Changing the loops of a nanobody against a bacterial DUF503 protein

The surface covered by the binder lay on a DUF503 domain-containing protein from bacteria, where several beta strands ran beside a helix. It mixed acidic and other polar side chains with aliphatic and aromatic ones.

Target sequence: MIIGTLIMSIHIPASESLKGKRAVLRSPLTRTRNSFNVSIAEVDHLDKWQRATIGVACVNTDQKHANATLDKVVELWNRESDLQILDYDISLETIGLEWS

Starting nanobody (VHH) sequence: QVQLQESGGGLVQAGGSLRLSCAASGNADNINRMGWYRQAPGKERELVASILPLGITNYADSVKGRFTISRDNAKNTVYLQMNSLKPEDTAVYYCAATLRGRRSFLGDREEAYQYWGQGTQVTVSS

Predicted starting complex, target first:
């Protein structure tokens, strides 16, 4: 079993409130959920007006597919004009299913 | 199982330019961040520049506006264009790469980089 994770550090330069941040994040969050078989949420900086940390997770049996999916998520977020990706990292972890 | 090979170092006069290249070979499919570090004699190794696959860059303050990092993902190759070189830029320049993996988002910390080249000497004469 493969668990893929993505963490994105986000800056939202024009946001002046938590409501403003949520409005900027709503579209890319919704499109990510609709376009990919992933779980996605804001996982840190929840009280910051101009910062967000976005976590993404997927389950797969194929490392190449998990990598490709998470790359496409980053590309989707990188195209957003109202936010900036400051940094991101992708991790793949193999979970054993065998017992001996 | 990833090998990094630097090229393009040498001797140049102050105000001159050099272009460094670093090609990755072997199992390079999972390379994420690539970058350049340098070490002058008697000093600690320091970040020069790094780049993520989508082109997000980071530069040391001492090189901003003079150096440009770029990468060709299809060739797994990173480049460092060094302009307006100064004697203070004299160092061994190392190519480095991270693989995809969770290291608590270490960013450009030296300990995040798993693969290192042999280094190439850059000497800037006055």
């Amino acid at each position: 079993m493969i668990i893929g994770t993505l963490i994105m550090s986000i800056h939202i330069p024009a946001s002046e409130s938590l409501k403003g941040k949520r409005a900027v994040l709503r579209s890319p969050l919704t499109r990510t959920r609709n376009s990919f078989n992933v779980s996605i949420a804001e996982v840190d900086h929840l009280d910051k007006w101009q910062r967000a940390t976005i976590g993404v997770a997927c389950v797969n049996t194929d490392q190449k597919h998990a990598n490709a999916t998470l790359d496409k998520v980053v590309e989707l977020w990188n195209r957003e004009s109202d936010l900036q990706i400051l940094d991101y990292d992708i991790s793949l972890e193999t979970i054993g299913l065998e017992w001996s | 199982q990833v090998q990094l090979q630097e090229s393009g170092g040498g001797l140049v006069q102050a105000g001159g330019s050099l272009r460094l290249s670093c090609a990755a070979s072997g199992n390079a499919d999972n390379i994420n961040r690539m970058g350049w570090y340098r070490q002058a004699p008697g000093k600690e190794r320091e970040l020069v520049a790094s780049i993520l696959p989508l082109g997000i860059t980071n530069y040391a303050d001492s090189v901003k506006g003079r150096f440009t990092i770029s990468r060709d993902n299809a060739k797994n190759t990173v480049y460092l264009q060094m302009n307006s070189l100064k004697p203070e830029d004299t160092a061994v320049y190392y190519c480095a790469a991270t693989l995809r993996g969770r290291r608590s988002f270490l960013g450009d910390r030296e300990e995040a980089y798993q693969y290192w080249g042999q280094g190439t000497q850059v000497t800037v004469s006055s």

All structures and outcomes here were computed, and none was tested at the bench. Residues were numbered sequentially along each chain, without an antibody numbering scheme. Each design was made from the best one so far, the incumbent, and compared with it.

Design 1 combined Asn30Leu in CDR1 with Leu52Ser in CDR2. The starting nanobody had no dependable placement on the target, so neither old residue had known partners. The pair was computed to be unfavorable. The placement remained uncertain, leaving no contacts to explain the result.

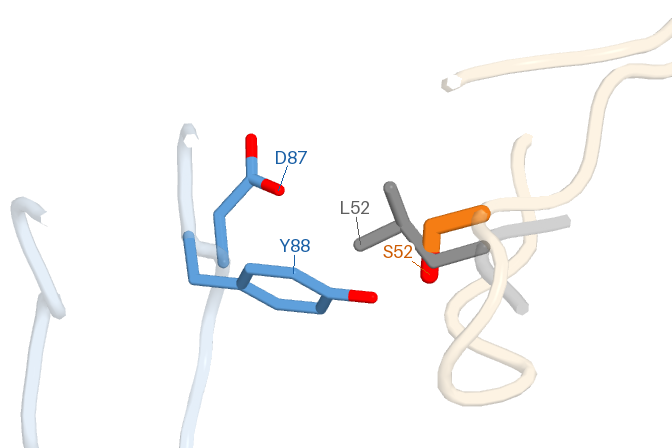
Leu52Ser is shown with target Asp87 and Tyr88, the old side chain in gray, the new in orange and the target's residues in blue. These views use one predicted model apiece and draw its polar contacts as dashes; a bond that most other predictions lack is treated as absent in the text.

Design 2 made Arg103Gln in CDR3, where the arginine had no assignable contacts. The calculation was essentially indifferent. Removing the positive charge did not settle the binder, and the start remained the incumbent.

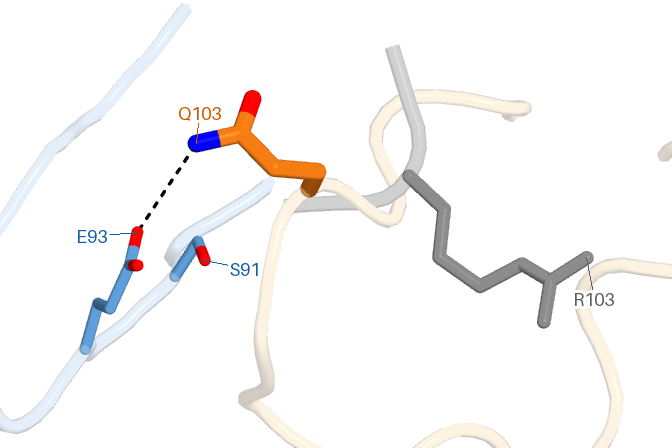
Arg103Gln is shown with target Ser91 and Glu93, the old binder laid onto the new pose.

Design 3 tried Leu52Phe, at a CDR2 leucine whose partners were still unknown. The outcome was about level. An aromatic ring produced no trustworthy pose either, and the change was set aside.

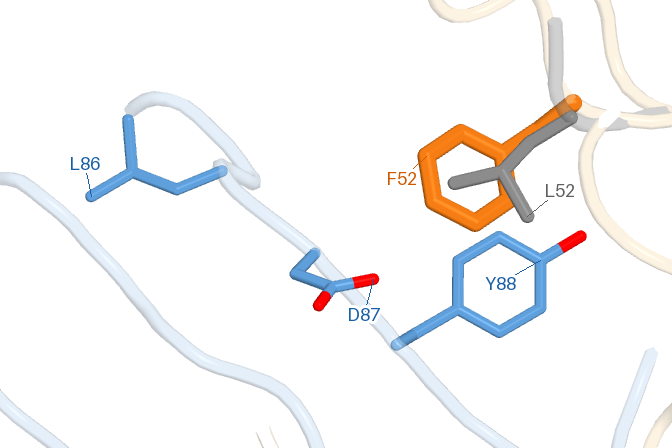
Leu52Phe is shown with target Leu86, Asp87 and Tyr88.

Design 4 paired Ile56Arg in CDR2 with Gly101Ser in CDR3, neither old residue having established contacts. It was disfavored by the calculation. With the binder still unplaced, the loss could not be traced to either change.

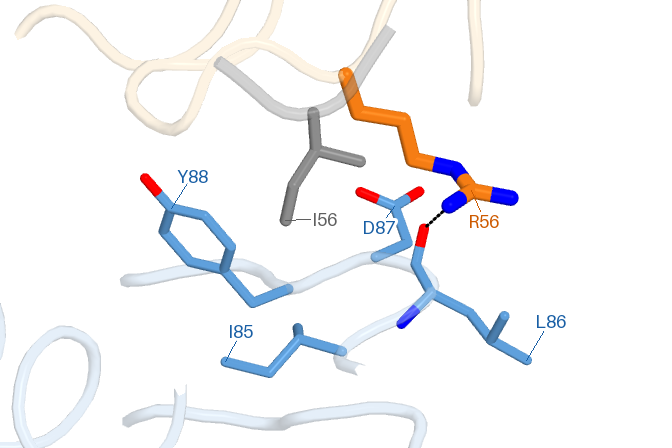
Ile56Arg is shown with target Ile85, Leu86, Asp87 and Tyr88.

Design 5 joined Ile56Gln to Arg100Val in CDR3, again without known partners for the old residues. It was computed to be unfavorable and gave no reliable pose. Both polar replacements of Ile56 had now fared poorly, although each came with another change.

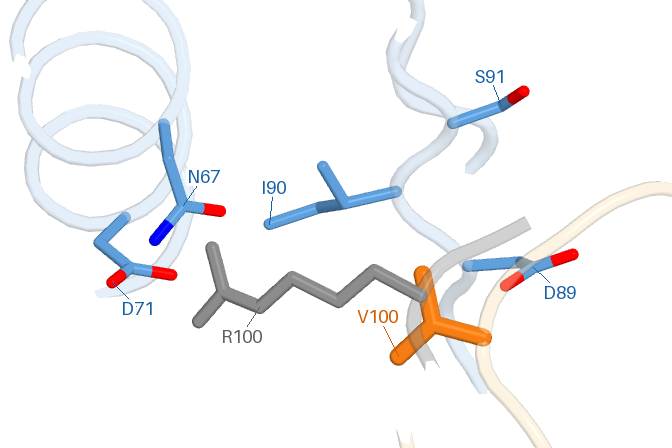
Arg100Val is shown with target Asn67, Asp71, Asp89, Ile90 and Ser91.

Design 6 made Leu54Ala in CDR2, shortening a leucine whose contacts could not be defined. The modelled interface improved greatly, and this became the incumbent. The binder now had a credible pose, in which Ala54 lay against target Tyr88 and its backbone hydrogen-bonded to target Asn78 and Tyr88. A small side chain probably let the loop approach closely where helix met strand.

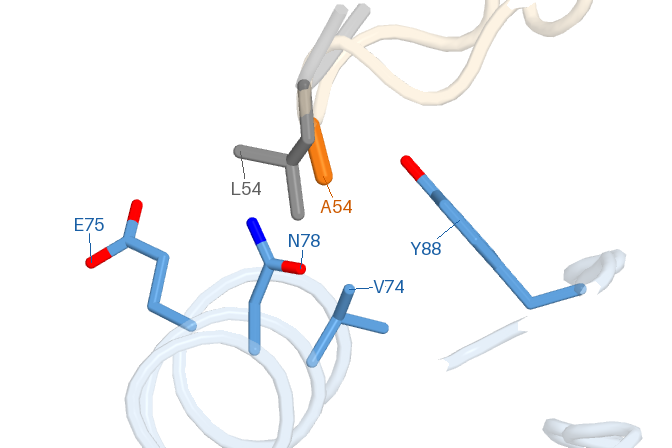
Leu54Ala is shown with target Val74, Glu75, Asn78 and Tyr88.

Design 7 combined Thr98Ile and Leu106Asp in CDR3, where neither old residue touched the target consistently. The pair was favored by the calculation, and both changes were carried forward. Ile98 still made no lasting contact, and Asp106 only grazed target Asp87. Elsewhere, binder Asn32 gained a hydrogen bond to the backbone of target Tyr88, and the Gly101 backbone bonded to target Asp89 and the backbone of Ile90. Binder Asn30 lost its bond to target Asn67. The benefit seemed indirect, perhaps through loop shape, and could not be assigned to one change.

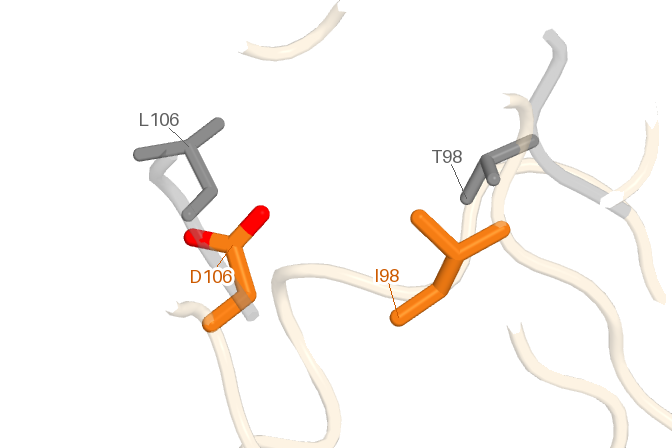
Leu106Asp and Thr98Ile are shown, with no target residue near enough to be drawn.

Design 8 made Pro53Arg and Ala54Phe in CDR2. Both old residues rested on target Tyr88, and Ala54 also supplied backbone bonds to target Asn78 and Tyr88. The modelled interface deteriorated sharply. The binder no longer held a dependable pose, possibly because this close-fitting part of the loop could not accommodate the added bulk.

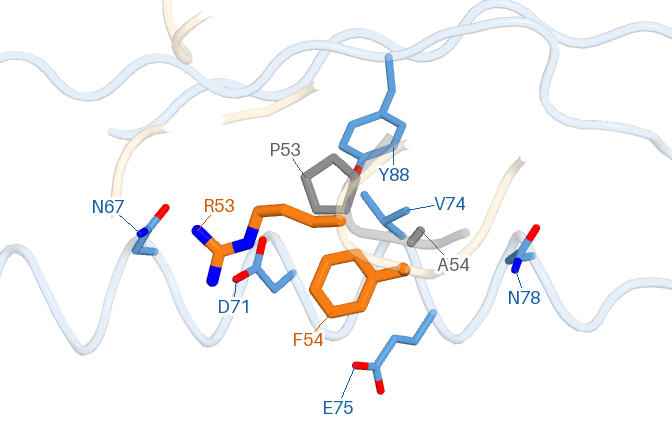
Ala54Phe and Pro53Arg are shown with target Asn67, Asp71, Val74, Glu75, Asn78 and Tyr88.

Design 9 combined Arg103Asn and Phe105Asp in CDR3. Arg103 had formed a salt bridge with target Glu93, packed and hydrogen-bonded with Ser91, and bonded to Asp89 through its backbone. Phe105 had covered target Ile7, Met8, Ser9, Thr53, Asp87 and Tyr88. The result was computed to be strongly unfavorable. Neither replacement kept a stable contact, and the binder's Gly107 lost its backbone bond to target Asp87. Removing a positive charge and exchanging a well-packed ring for a carboxylate plausibly both hurt on these acidic strands.

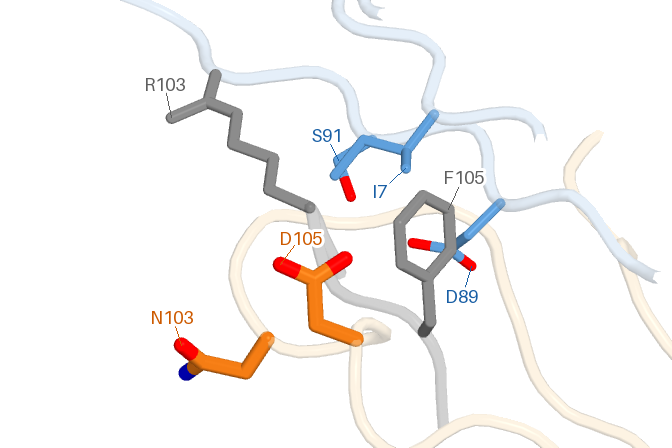
Phe105Asp and Arg103Asn are shown with target Ile7, Asp89 and Ser91, the old binder laid onto the new pose.

Design 10 paired Gly101Ala with Phe105Leu. The glycine's backbone had bonded to target Asp89 and Ile90, while the phenylalanine spread across the strands. The calculation disfavored the pair. Ala101 merely brushed target Leu92, and Leu105 packed only on target Ile7. Binder Asn30 regained target Asn67, but binder Asn32 lost its bond to target Tyr88, and Arg102 and Arg103 lost theirs to target Asp89. The added methyl may have disturbed the loop, and leucine seemed a poor substitute for a broad ring, but the effects were not separated.

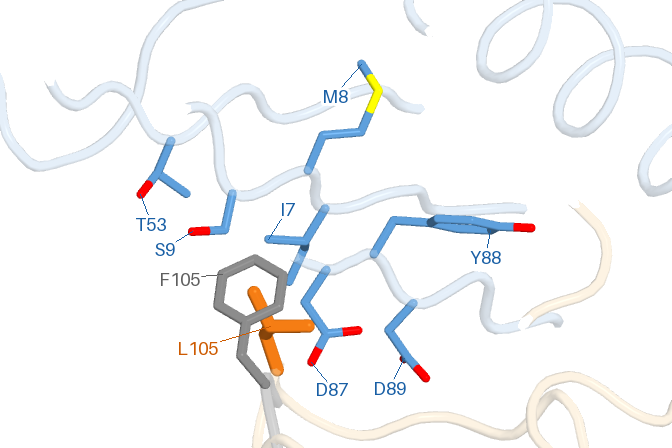
Phe105Leu is shown with target Ile7, Met8, Ser9, Thr53, Asp87, Tyr88 and Asp89.

Design 11 restored two starting residues through Ala54Leu and Asp106Leu. Ala54 had engaged target Asn78 and Tyr88, whereas Asp106 scarcely reached target Asp87. The modelled interface deteriorated markedly. Leu54 packed on target Val74 and Glu75 and kept the backbone bond to Tyr88, but lost the one to Asn78. Leu106 had no persistent partner, and binder Phe105 came off target Met8 and Thr53. The extra helix packing apparently did not make up for these losses.

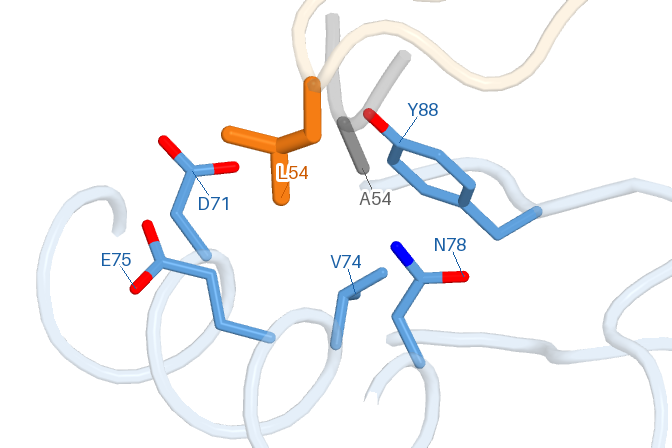
Ala54Leu is shown with target Asp71, Val74, Glu75, Asn78 and Tyr88.

Design 12 made Pro53Arg alone, replacing the proline that lay on target Tyr88. The computed outcome hardly moved, and the incumbent stayed. Arg53 only skimmed target Asp71 and Tyr88, forming no salt bridge. This tolerance pointed to Ala54Phe as the likelier cause of the loss in design 8.

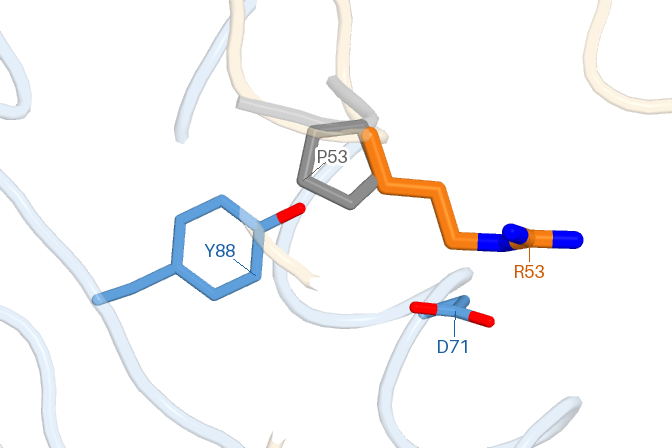
Pro53Arg is shown with target Asp71 and Tyr88.

Design 13 made Asp106Gln, at the CDR3 residue that lightly touched target Asp87. It was computed to be favorable and became the incumbent. The backbone of Gln106 hydrogen-bonded to Asp87. Removing a negative charge beside that carboxylate probably allowed a closer approach, while keeping the position polar.

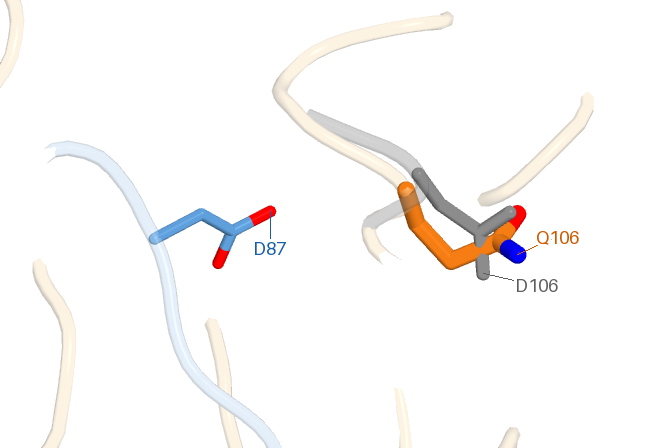
Asp106Gln is shown with target Asp87.

Design 14 combined Gly101Thr and Ser104Tyr in CDR3. Gly101 had bonded to target Asp89 and Ile90, and Ser104 had only marginal contact with target Ile7 and Asp89. The modelled interface deteriorated, and the pose shifted. Thr101 just reached target Leu92, and Tyr104 grazed target Asp89 and Ser91. Binder Asn30 bonded to target Gln63 and Asn67, and binder Asn32 switched from target Tyr88 to Asp89, but Arg102 and Arg103 lost their backbone bonds to that aspartate. As in design 10, a side chain at position 101 may have displaced the loop.

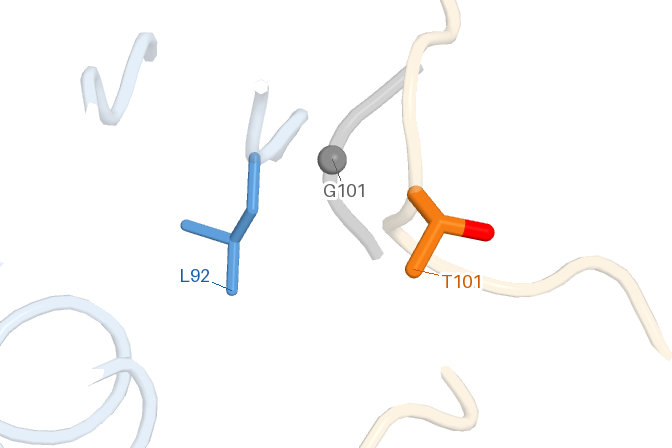
Gly101Thr is shown with target Leu92, the old binder laid onto the new pose.

Design 15 made Gly101Ser and Gly107Leu. Both CDR3 glycines had used their backbones, Gly101 to bond with target Asp89 and Ile90, and Gly107 with target Asp87. The pair was heavily disfavored by the calculation. The binder moved, leaving Ser101 faintly touching target Gln63 and Leu92, and Leu107 without a regular partner. Binder Asn30 and Arg100 made new contacts with target Asn67, and Asn32 again switched to target Asp89, while Arg102 and Arg103 lost their backbone bonds there. Glycine permits tight turns and close approaches, which this loop probably needed.

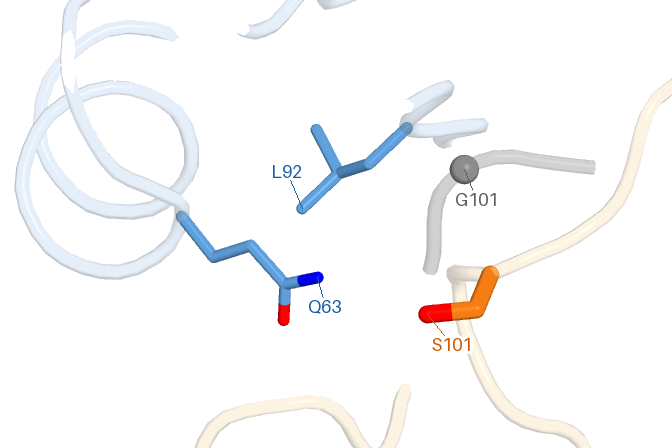
Gly101Ser is shown with target Gln63 and Leu92, the old binder laid onto the new pose.

Design 16 tried Arg102Tyr, at a CDR3 arginine whose backbone bonded to target Asp89. The change was computed to be very unfavorable. Tyr102 hardly touched Asp89, binder Gly101 lost its bonds to target Asp89 and Ile90, and binder Asn32 lost its bond to target Tyr88. New contacts from binder Asn30 to target Asn67 and from Phe105 to target Asp89 did not compensate. The arginine had no salt bridge, so its contribution may have come through loop shape or general charge complementarity.

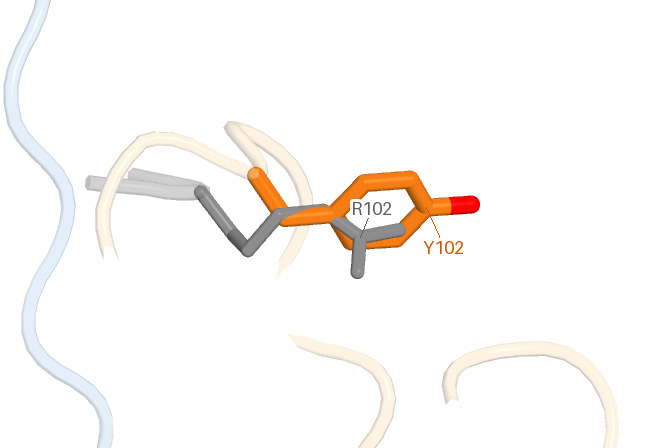
Arg102Tyr is shown, with no target residue within drawing range.

Design 17 paired Asn32Asp in CDR1 with Gln106Leu in CDR3. Asn32 had bonded to the backbone of target Tyr88, and the Gln106 backbone to target Asp87. The modelled interface deteriorated severely, with a shift in pose. Asp32 sat near the like charge of target Asp89, and Leu106 packed on target Ile7 and Asp89. Binder Arg103 gained a salt bridge to Asp89 and Asn30 bonded to target Gln63 and Asn67, but the backbone bonds of Gly101 and Arg102 disappeared. Repulsion and the loss of the asparagine's hydrogen-bond donor were plausible causes, though Leu106 may have contributed.

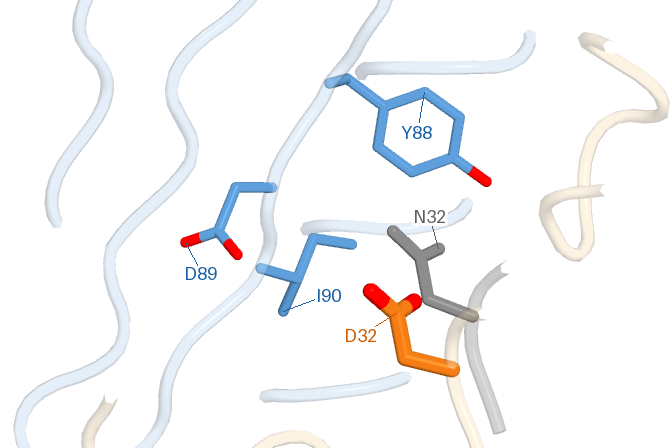
Asn32Asp is shown with target Tyr88, Asp89 and Ile90.

Design 18 made Arg33Asn in CDR1, where the arginine formed a salt bridge with target Asp87. The calculation strongly disfavored it. Asn33 scarcely reached Asp87, binder Gln106 lost its bond to the same residue, and binder Phe105 left target Thr53. The long, positive side chain probably both paired with the aspartate and helped hold CDR3 in position.

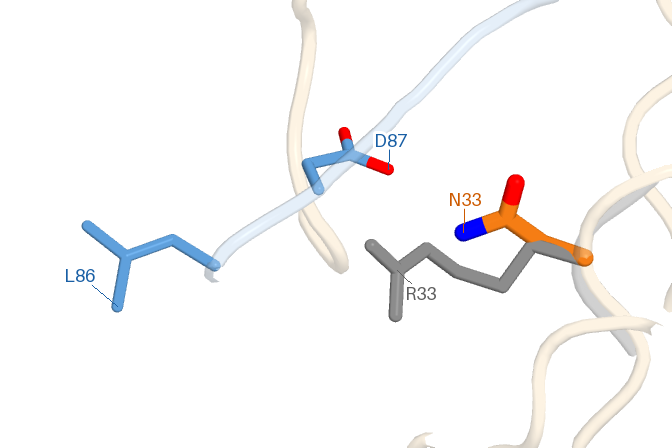
Arg33Asn is shown with target Leu86 and Asp87.

Design 19 made Ala54Met, at the CDR2 alanine that packed on target Tyr88 and bonded to target Asn78 and Tyr88. It was computed to be unfavorable. Met54 kept those interactions and added packing on target Asp71, Val74 and Glu75, so the contacts did not explain the loss. Crowding, or the cost of ordering a flexible side chain, would fit the advantage alanine also held over leucine.

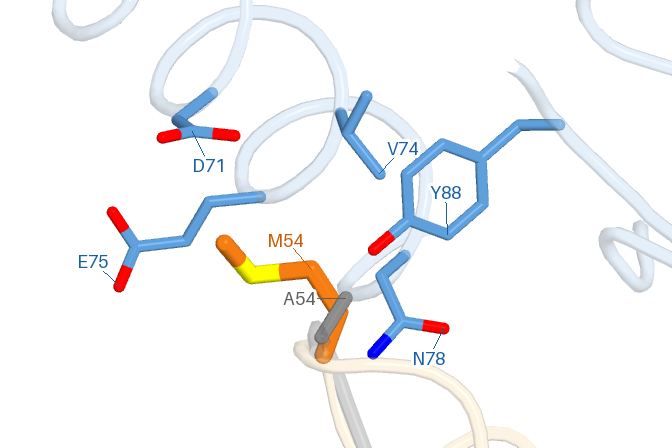
Ala54Met is shown with target Asp71, Val74, Glu75, Asn78 and Tyr88.

Design 13 was the best overall. It carried Leu54Ala, Thr98Ile and Leu106Gln, was computed to be far more favorable than the start, and had a confidently predicted interface.

Final sequence: QVQLQESGGGLVQAGGSLRLSCAASGNADNINRMGWYRQAPGKERELVASILPAGITNYADSVKGRFTISRDNAKNTVYLQMNSLKPEDTAVYYCAAILRGRRSFQGDREEAYQYWGQGTQVTVSS

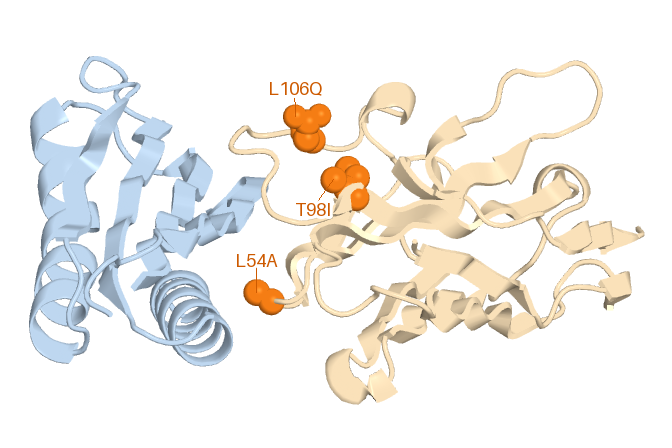
The whole final complex is shown, the target in pale blue and the binder in pale orange, with side chains that differ from the start as orange spheres.

The predictions favored a binder that followed the target strand from Asp87 to Ser91 with backbone hydrogen bonds. Binder Gly101, Arg102 and Arg103 engaged target Asp89, while Gln106 and Gly107 engaged target Asp87. The preferred pattern kept glycine at 101 and 107, arginine at 102 and a neutral polar residue at 106, although the evidence for Gly107 came only from a paired change. Positive side chains suited the target's acids, with binder Arg33 meeting target Asp87, and binder Arg100 meeting target Asp71 while also contacting Asn67 and Ile90. Binder Asn32 supplied a donor to the target Tyr88 backbone. Packing came from a broad aromatic side chain at binder position 105, over the strands around target Ile7 and Thr53, and from binder Leu52, Ala54 and Ile56 around target Tyr88.

The calculations argued against bulk at binder position 54, side chains on the CDR3 glycines, removal of Arg33 or Arg102, and negative charge near target Asp87 and Asp89. Extra contacts with the target helix did not rescue designs that gave up backbone bonds along the strand.